Interviewer: We start with an antibody Fv against the tRNA(fMet)-specific endonuclease VapC, with each chain numbered sequentially.

The target is: MKTSGDAAFLIDTYAWVEYFIGSKRGEKVKKIIEDENNTILTPECCLAEIKGWAIRENVDFEELYSITRKVSDIRCILTRDWLDAATIRSELRKTKKGFGMMDALIIAQQKRTACKVVSGDPHFEHLKDVIFI

The starting design is: VH: EVQLVQSGAEVKKPGESLKISCKGSGYSFKIYSIAWVRQMPGKGLEWMGMINILLDTTRYSPSFQGQVTISADKSITTAYLQWSSLKASDTAMYYCARPGIPIFGPLEYWGQGTLVTVSS VL: DIVMTQTPLSSPVTLGQPASISCRSSQSLRLGGTINFLSWLQQRPGQPPRLLIYKASNRFSGVPDRFSGSGAGTDFTLKISRVEAEDVGVYYCMQTLLSPHTFGGGTKVEIK

Structure prediction before any mutation:
Amino acid sequence: MKTSGDAAFLIDTYAWVEYFIGSKRGEKVKKIIEDENNTILTPECCLAEIKGWAIRENVDFEELYSITRKVSDIRCILTRDWLDAATIRSELRKTKKGFGMMDALIIAQQKRTACKVVSGDPHFEHLKDVIFI
Amino acid sequence: EVQLVQSGAEVKKPGESLKISCKGSGYSFKIYSIAWVRQMPGKGLEWMGMINILLDTTRYSPSFQGQVTISADKSITTAYLQWSSLKASDTAMYYCARPGIPIFGPLEYWGQGTLVTVSS
Amino acid sequence: DIVMTQTPLSSPVTLGQPASISCRSSQSLRLGGTINFLSWLQQRPGQPPRLLIYKASNRFSGVPDRFSGSGAGTDFTLKISRVEAEDVGVYYCMQTLLSPHTFGGGTKVEIK
Repeated sequence: MKTSGDAAFLIDTYAWVEYFIGSKRGEKVKKIIEDENNTILTPECCLAEIKGWAIRENVDFEELYSITRKVSDIRCILTRDWLDAATIRSELRKTKKGFGMMDALIIAQQKRTACKVVSGDPHFEHLKDVIFI
Repeated sequence: EVQLVQSGAEVKKPGESLKISCKGSGYSFKIYSIAWVRQMPGKGLEWMGMINILLDTTRYSPSFQGQVTISADKSITTAYLQWSSLKASDTAMYYCARPGIPIFGPLEYWGQGTLVTVSS
Repeated sequence: DIVMTQTPLSSPVTLGQPASISCRSSQSLRLGGTINFLSWLQQRPGQPPRLLIYKASNRFSGVPDRFSGSGAGTDFTLKISRVEAEDVGVYYCMQTLLSPHTFGGGTKVEIK
């Protein structure tokens, strides 16, 4: 019997927001989160972005933060991640104009933790080890 | 399949206590909320409140704050609605419902209802 | 509290003819520029409510395509293109944007 959910998933801001608002894209995120065998990770930098979204939309961030903290392991950003992100961003900007440092940081963390990124941000489309929603 | 199964109908007298139940199955109980909805005879639907089971927090409509207690037991995947002292005006159908997502979700799944009759 | 006002209170309809139900909220139900947190529920006689439409216009799984929702902000409509005998019941709009969540007063659809 296949044990679904033995994989680790790094959920970015785009994916968290889609989950919170219950969009069609968020249904894929919901299934990943609901599988109790999956390890769910949240990049620490995404918390700032989620809060920015909550402030803009006049949504209670404390409830979103509580949910995120209860269903996922929030991962610290290491100096190594920042330095690797600079390299990753430089390479990806050769073919993906406007590829940002925050997105590169997410990839750096994904590579260090050997997990898959879950995102609907077009910058992640067609990248290795990405669940594009 | 997502199911919400409620406890059976109750006939009570004013002043008695009552605790009715809503058992969830077919989904991860702990990550969803459960809402309670009242429908008085011949009347519309009223949102009473909701328990966020993940956070163990409860929100009540102002009309029901202090009138009922909403709670849950995660170990048996069951939510409760409780009165310490029933009134005749509590005679109604009571539904539990689960939203599709924790905060903004529509009430996707509904229990079958529990009829509570309170009469002298 | 967001007040939800439905019209009409009763909608007697000839079998096979359309029905249209209006719901108006006291403040905008829009979030994120495009998403409206407005649902439509159906309660058949003697049954619990069931979800028909969410986010103003999305049909829930298993809901026939004769049901459609439209509207944005504060003004929403549920339409039944051709009423069938099984559509008899009470229809409610509901908002889930702000606590407390609130229902409209209901619209009774019946065959005349």

How does it sit?

Designer: Every structure and binding effect described here is a computational prediction, not a measurement. Heavy-chain CDR-H1 lies against target Lys30 and Glu34, while CDR-H2 and part of CDR-H3 cover the target helix running from Glu63 to Lys70. The light chain meets the target around Ile21, Gly22 and Glu57.

Interviewer: What does heavy-chain I31W do?

Designer: Predicted affinity rises sharply. The isoleucine in CDR-H1 rests only against target Glu34, whereas tryptophan also reaches Ile33 and Val71, so its broad ring probably covers hydrophobic surface on both helices. Heavy-chain Lys30 gains a salt bridge to target Glu36, although heavy-chain Tyr32 and Leu54 let go of target Glu34 and Ile67, respectively. This becomes the best design so far.

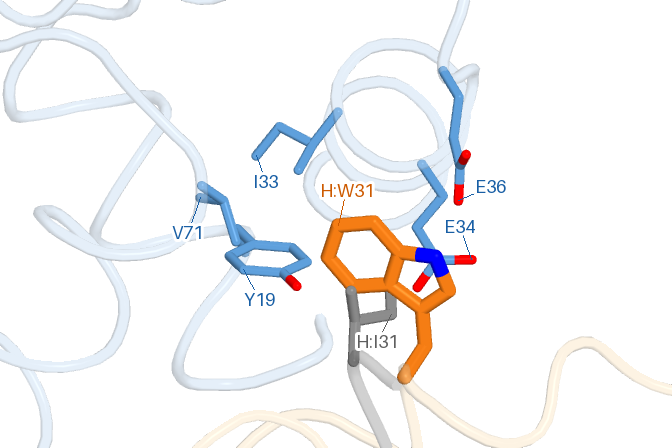
Heavy-chain I31W, with the old side chain gray, the new one orange, and target residues including Ile33, Glu34 and Val71 blue. Only one of the repeated predictions is pictured each time, with dashes for its possible hydrogen bonds; the text goes by what most predictions agree on, which may be fewer bonds.

Interviewer: On that background, what about heavy-chain P102F with light-chain K55L?

Designer: The design ranks lower, so neither is kept. Phenylalanine retains proline's contact with target Tyr19 and adds Ile67, which heavy-chain Ile103 loses. Leucine cannot make lysine's hydrogen bonds to the target backbone at Ile21 and Gly22. This pair alone cannot show which substitution is responsible.

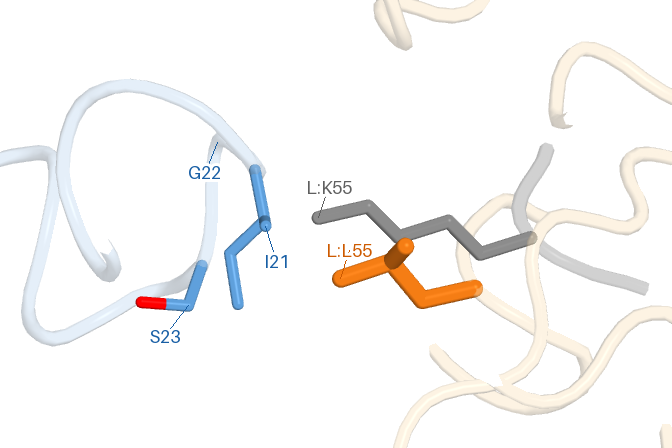
Light-chain K55L beside target Ile21, Gly22 and Ser23.

Interviewer: And heavy-chain I103V?

Designer: Predicted affinity is about unchanged. Isoleucine in CDR-H3 touches target Glu63, Leu64 and Ile67, while valine, one carbon smaller, keeps only Leu64. The lost contacts seem to contribute little, and Ile103 stays.

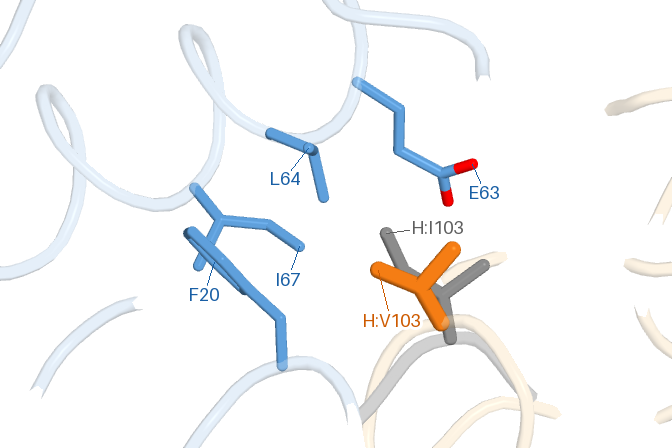
Heavy-chain I103V near target Glu63, Leu64 and Ile67.

Interviewer: What happens with light-chain K55L alone?

Designer: It is expected to reduce affinity. Lysine donates hydrogen bonds to the backbone of target Ile21 and Gly22, where a helix gives way to a loop, and leucine merely grazes that stretch. New heavy-chain hydrogen bonds elsewhere apparently do not compensate. Exposed backbone oxygens probably suit the lysine, which is retained.

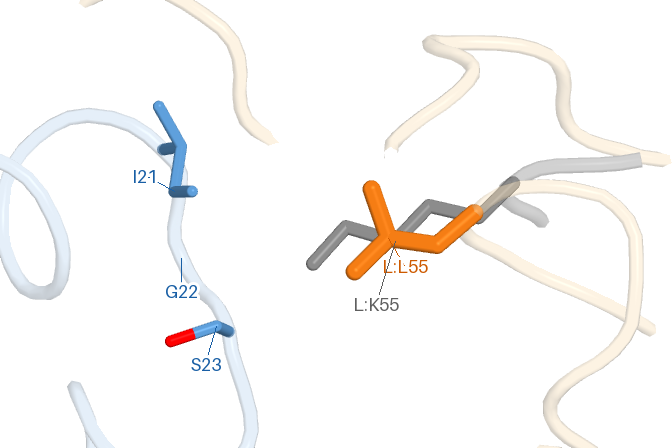
Light-chain K55L with target Ile21, Gly22 and Ser23.

Interviewer: How does heavy-chain I101Y fare?

Designer: It ranks higher. Isoleucine here only brushes target Tyr19, but tyrosine lies against Ile21 and Gly22. The longer, flat side chain likely lets CDR-H3 cover surface it was missing. The best design so far now carries heavy-chain Trp31 and Tyr101.

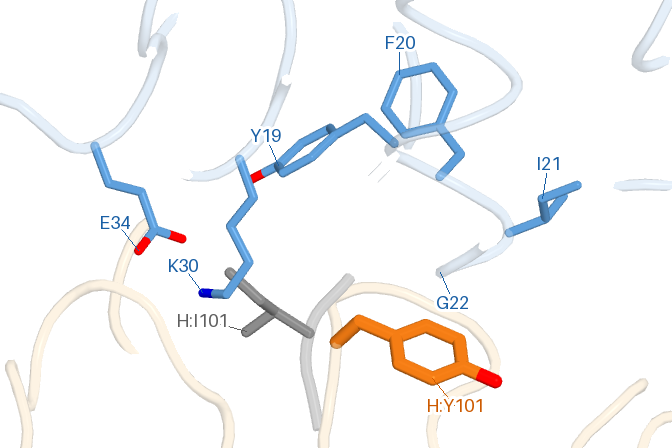
Heavy-chain I101Y near target Tyr19, Ile21 and Gly22.

Interviewer: What about heavy-chain W31F together with light-chain L98R?

Designer: The ranking hardly moves, and neither is carried forward. Phenylalanine holds target Ile33 and Glu34 but loses Val71. Arginine rests against target Asn58 and hydrogen-bonds to its backbone, where leucine scarcely reached. A smaller ring may suffice, or a loss at one site may offset a gain at the other.

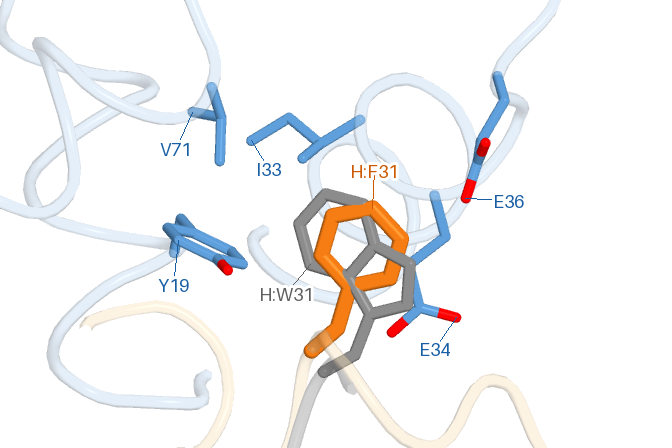
Heavy-chain W31F beside target Ile33, Glu34 and Val71.

Interviewer: And heavy-chain L54G with light-chain F37Y?

Designer: Predicted affinity falls steeply, so both are dropped. Glycine gives up leucine's packing against target Lys70 and Val71, leaving a backbone hydrogen bond to Lys70. Tyrosine trades phenylalanine's packing on target Ile21 for a hydrogen bond to its backbone. Light-chain Lys55 loses its own bond there, and light-chain Gly32 loses one to target Glu57. Lost nonpolar contact is a plausible cause, but either substitution could contribute.

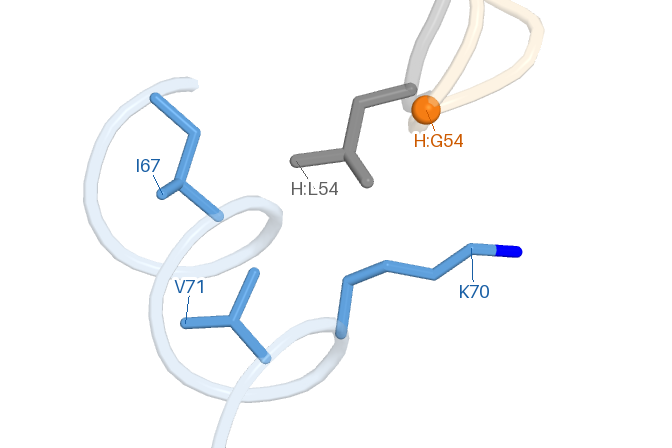
Heavy-chain L54G near target Ile67, Lys70 and Val71.

Interviewer: What does heavy-chain I103V do with Tyr101 present?

Designer: It ranks about level with the best design so far. Valine keeps target Glu63 and Leu64 but loses Ile67, while heavy-chain Asn52 gains a hydrogen bond to Glu63. The isoleucine remains.

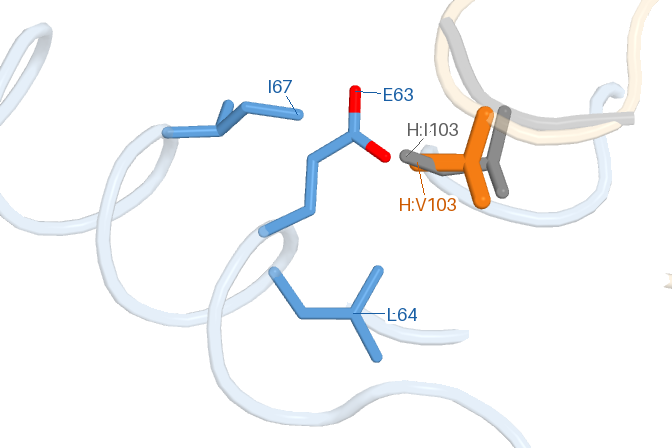
Heavy-chain I103V with target Glu63, Leu64 and Ile67.

Interviewer: How about heavy-chain L54Q?

Designer: This is predicted to diminish binding. Leucine touches both Lys70 and Val71 on the target, and glutamine keeps only Lys70. A polar amide is probably a poorer partner for valine's methyl groups, so leucine stays.

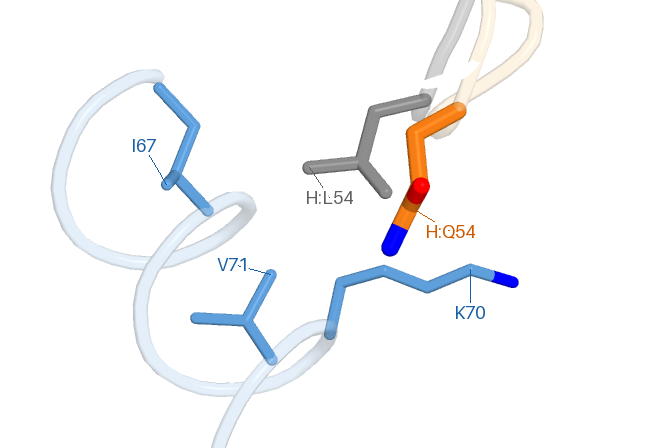
Heavy-chain L54Q beside target Lys70 and Val71.

Interviewer: And next door, heavy-chain L55M?

Designer: Predicted affinity falls, and the substitution is set aside. Leucine sits against target Ser66, Ile67 and Lys70. Methionine misses Ile67, and heavy-chain Leu54 also slips off target Val71. Both side chains are hydrophobic, which suggests that leucine's branched shape matters on this helix.

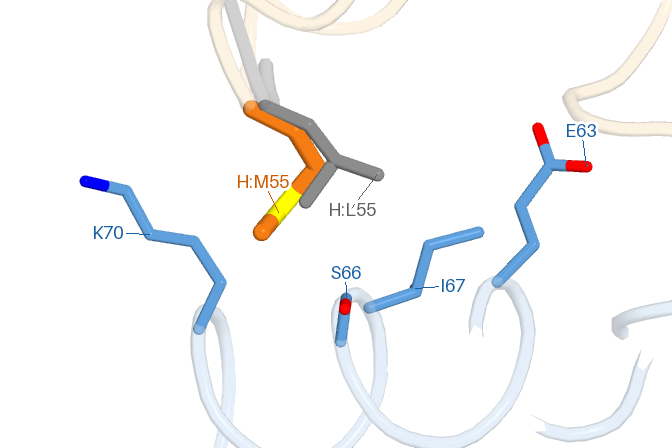
Heavy-chain L55M near target Ser66, Ile67 and Lys70.

Interviewer: What does heavy-chain W31L do?

Designer: It ranks far lower, so tryptophan is kept. Like the starting isoleucine, leucine reaches target Glu34 but neither Ile33 nor Val71. The salt bridge from heavy-chain Lys30 to target Glu36 disappears too. These aliphatic side chains appear too small to span the patch.

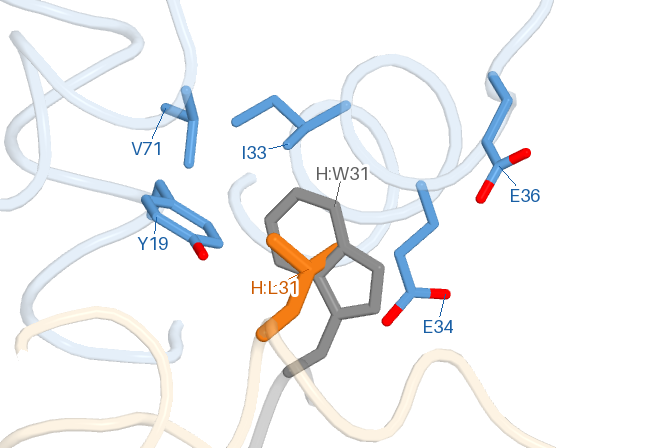
Heavy-chain W31L with target Ile33, Glu34, Glu36 and Val71.

Interviewer: What about heavy-chain P102G with light-chain G32M?

Designer: The pair is expected to enhance affinity and joins the best design so far. Methionine in CDR-L1 preserves the backbone hydrogen bond to target Glu57 and adds packing against Val17, Ile21, Trp53 and Glu57, a largely hydrophobic site. In the heavy chain, glycine surrenders proline's packing on target Tyr19, while neighboring Tyr101 leaves target Ile21, picks up Tyr19 and Gly26, and hydrogen-bonds to the Ser23 backbone. Filling the site and freeing the loop may both help, but their effects cannot be separated.

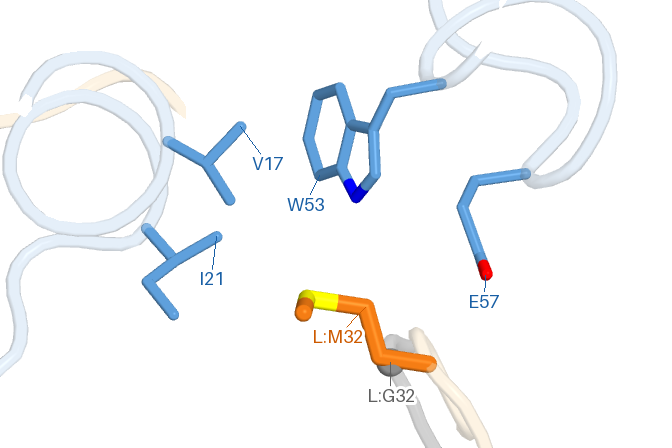
Light-chain G32M among target Val17, Ile21, Trp53 and Glu57.

Interviewer: From there, how does light-chain F37W do?

Designer: Predicted binding stays much the same, so phenylalanine remains. Tryptophan presses against target Ile21, which phenylalanine now only skims. However, light-chain Lys55 loses its hydrogen bond to that residue, and packing elsewhere on target Trp53 and Glu63 is lost, perhaps cancelling the gain.

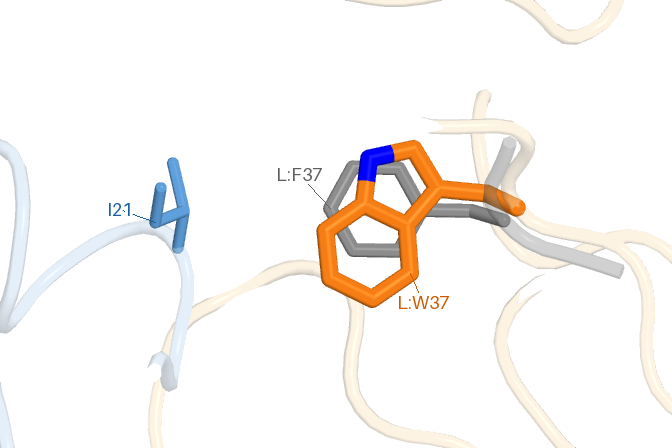
Light-chain F37W beside target Ile21.

Interviewer: And heavy-chain I103V, now next to Gly102?

Designer: Predicted affinity again holds steady. Both residues make a backbone-to-backbone hydrogen bond with target Phe20 and touch Glu63 and Leu64. Valine adds packing on Phe20 without evident benefit and is not adopted.

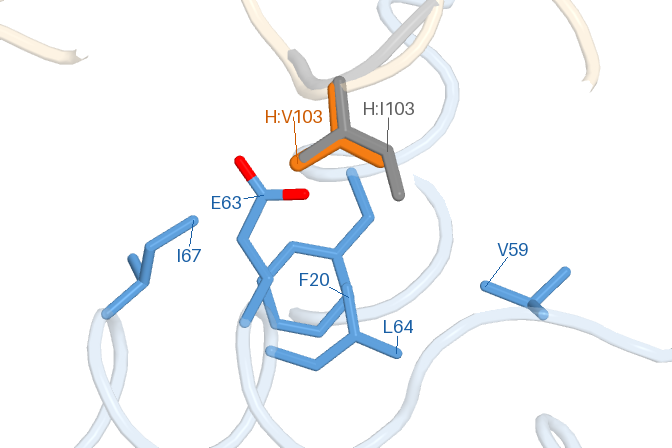
Heavy-chain I103V near target Phe20, Glu63 and Leu64.

Interviewer: What if heavy-chain Y32H accompanies heavy-chain I103V?

Designer: That design ranks about the same, and neither substitution is kept. Histidine preserves tyrosine's hydrogen bond to target Lys30 but not its packing there, which may therefore be dispensable. Valine again retains isoleucine's contacts and adds packing on target Phe20.

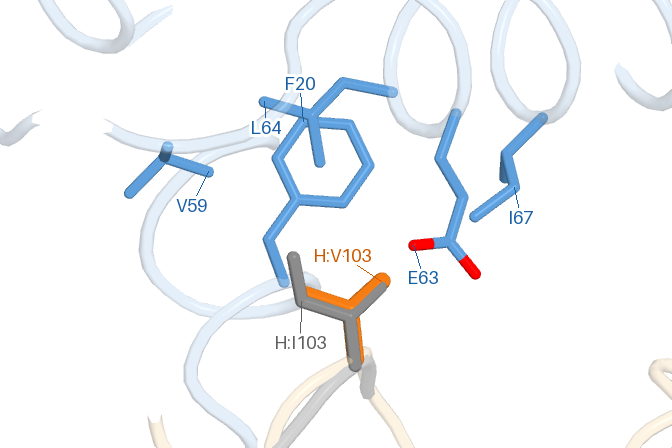
Heavy-chain I103V with target Phe20, Glu63 and Leu64.

Interviewer: Which design is best overall?

Designer: The one combining heavy-chain I31W, I101Y and P102G with light-chain G32M. It ranks far higher than the start, and its interface is predicted with confidence.

Its sequence is: VH: EVQLVQSGAEVKKPGESLKISCKGSGYSFKWYSIAWVRQMPGKGLEWMGMINILLDTTRYSPSFQGQVTISADKSITTAYLQWSSLKASDTAMYYCARPGYGIFGPLEYWGQGTLVTVSS VL: DIVMTQTPLSSPVTLGQPASISCRSSQSLRLMGTINFLSWLQQRPGQPPRLLIYKASNRFSGVPDRFSGSGAGTDFTLKISRVEAEDVGVYYCMQTLLSPHTFGGGTKVEIK

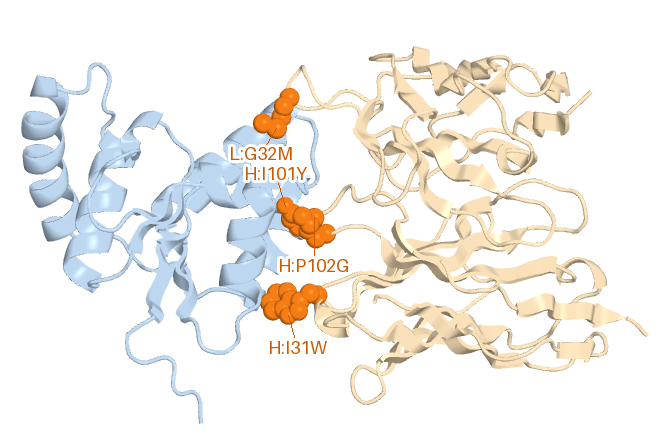
The whole final complex, with the target pale blue, the binder pale orange, and side chains that differ from the start as orange spheres.

Interviewer: So what does this target want from a binder?

Designer: In the heavy chain, the predictions favor a large aromatic at 31, with tryptophan spanning target Ile33, Glu34 and Val71. They favor leucines at 54 and 55 against the target helix from Ser66 to Val71, and tyrosine at 101 over the surface around target Gly22. Heavy-chain Lys30 and Arg59 supply salt bridges to acidic target residues, though their value is untested.

In the light chain, they favor lysine at 55 to hydrogen-bond with the target backbone. Methionine at 32, reaching toward target Val17 and Trp53, is favored in combination with heavy-chain Gly102.

Heavy-chain 103 accepts either isoleucine or valine. The predictions argue against smaller aliphatic residues at heavy-chain 31, glutamine and possibly glycine at heavy-chain 54, methionine at heavy-chain 55, and leucine in place of light-chain Lys55.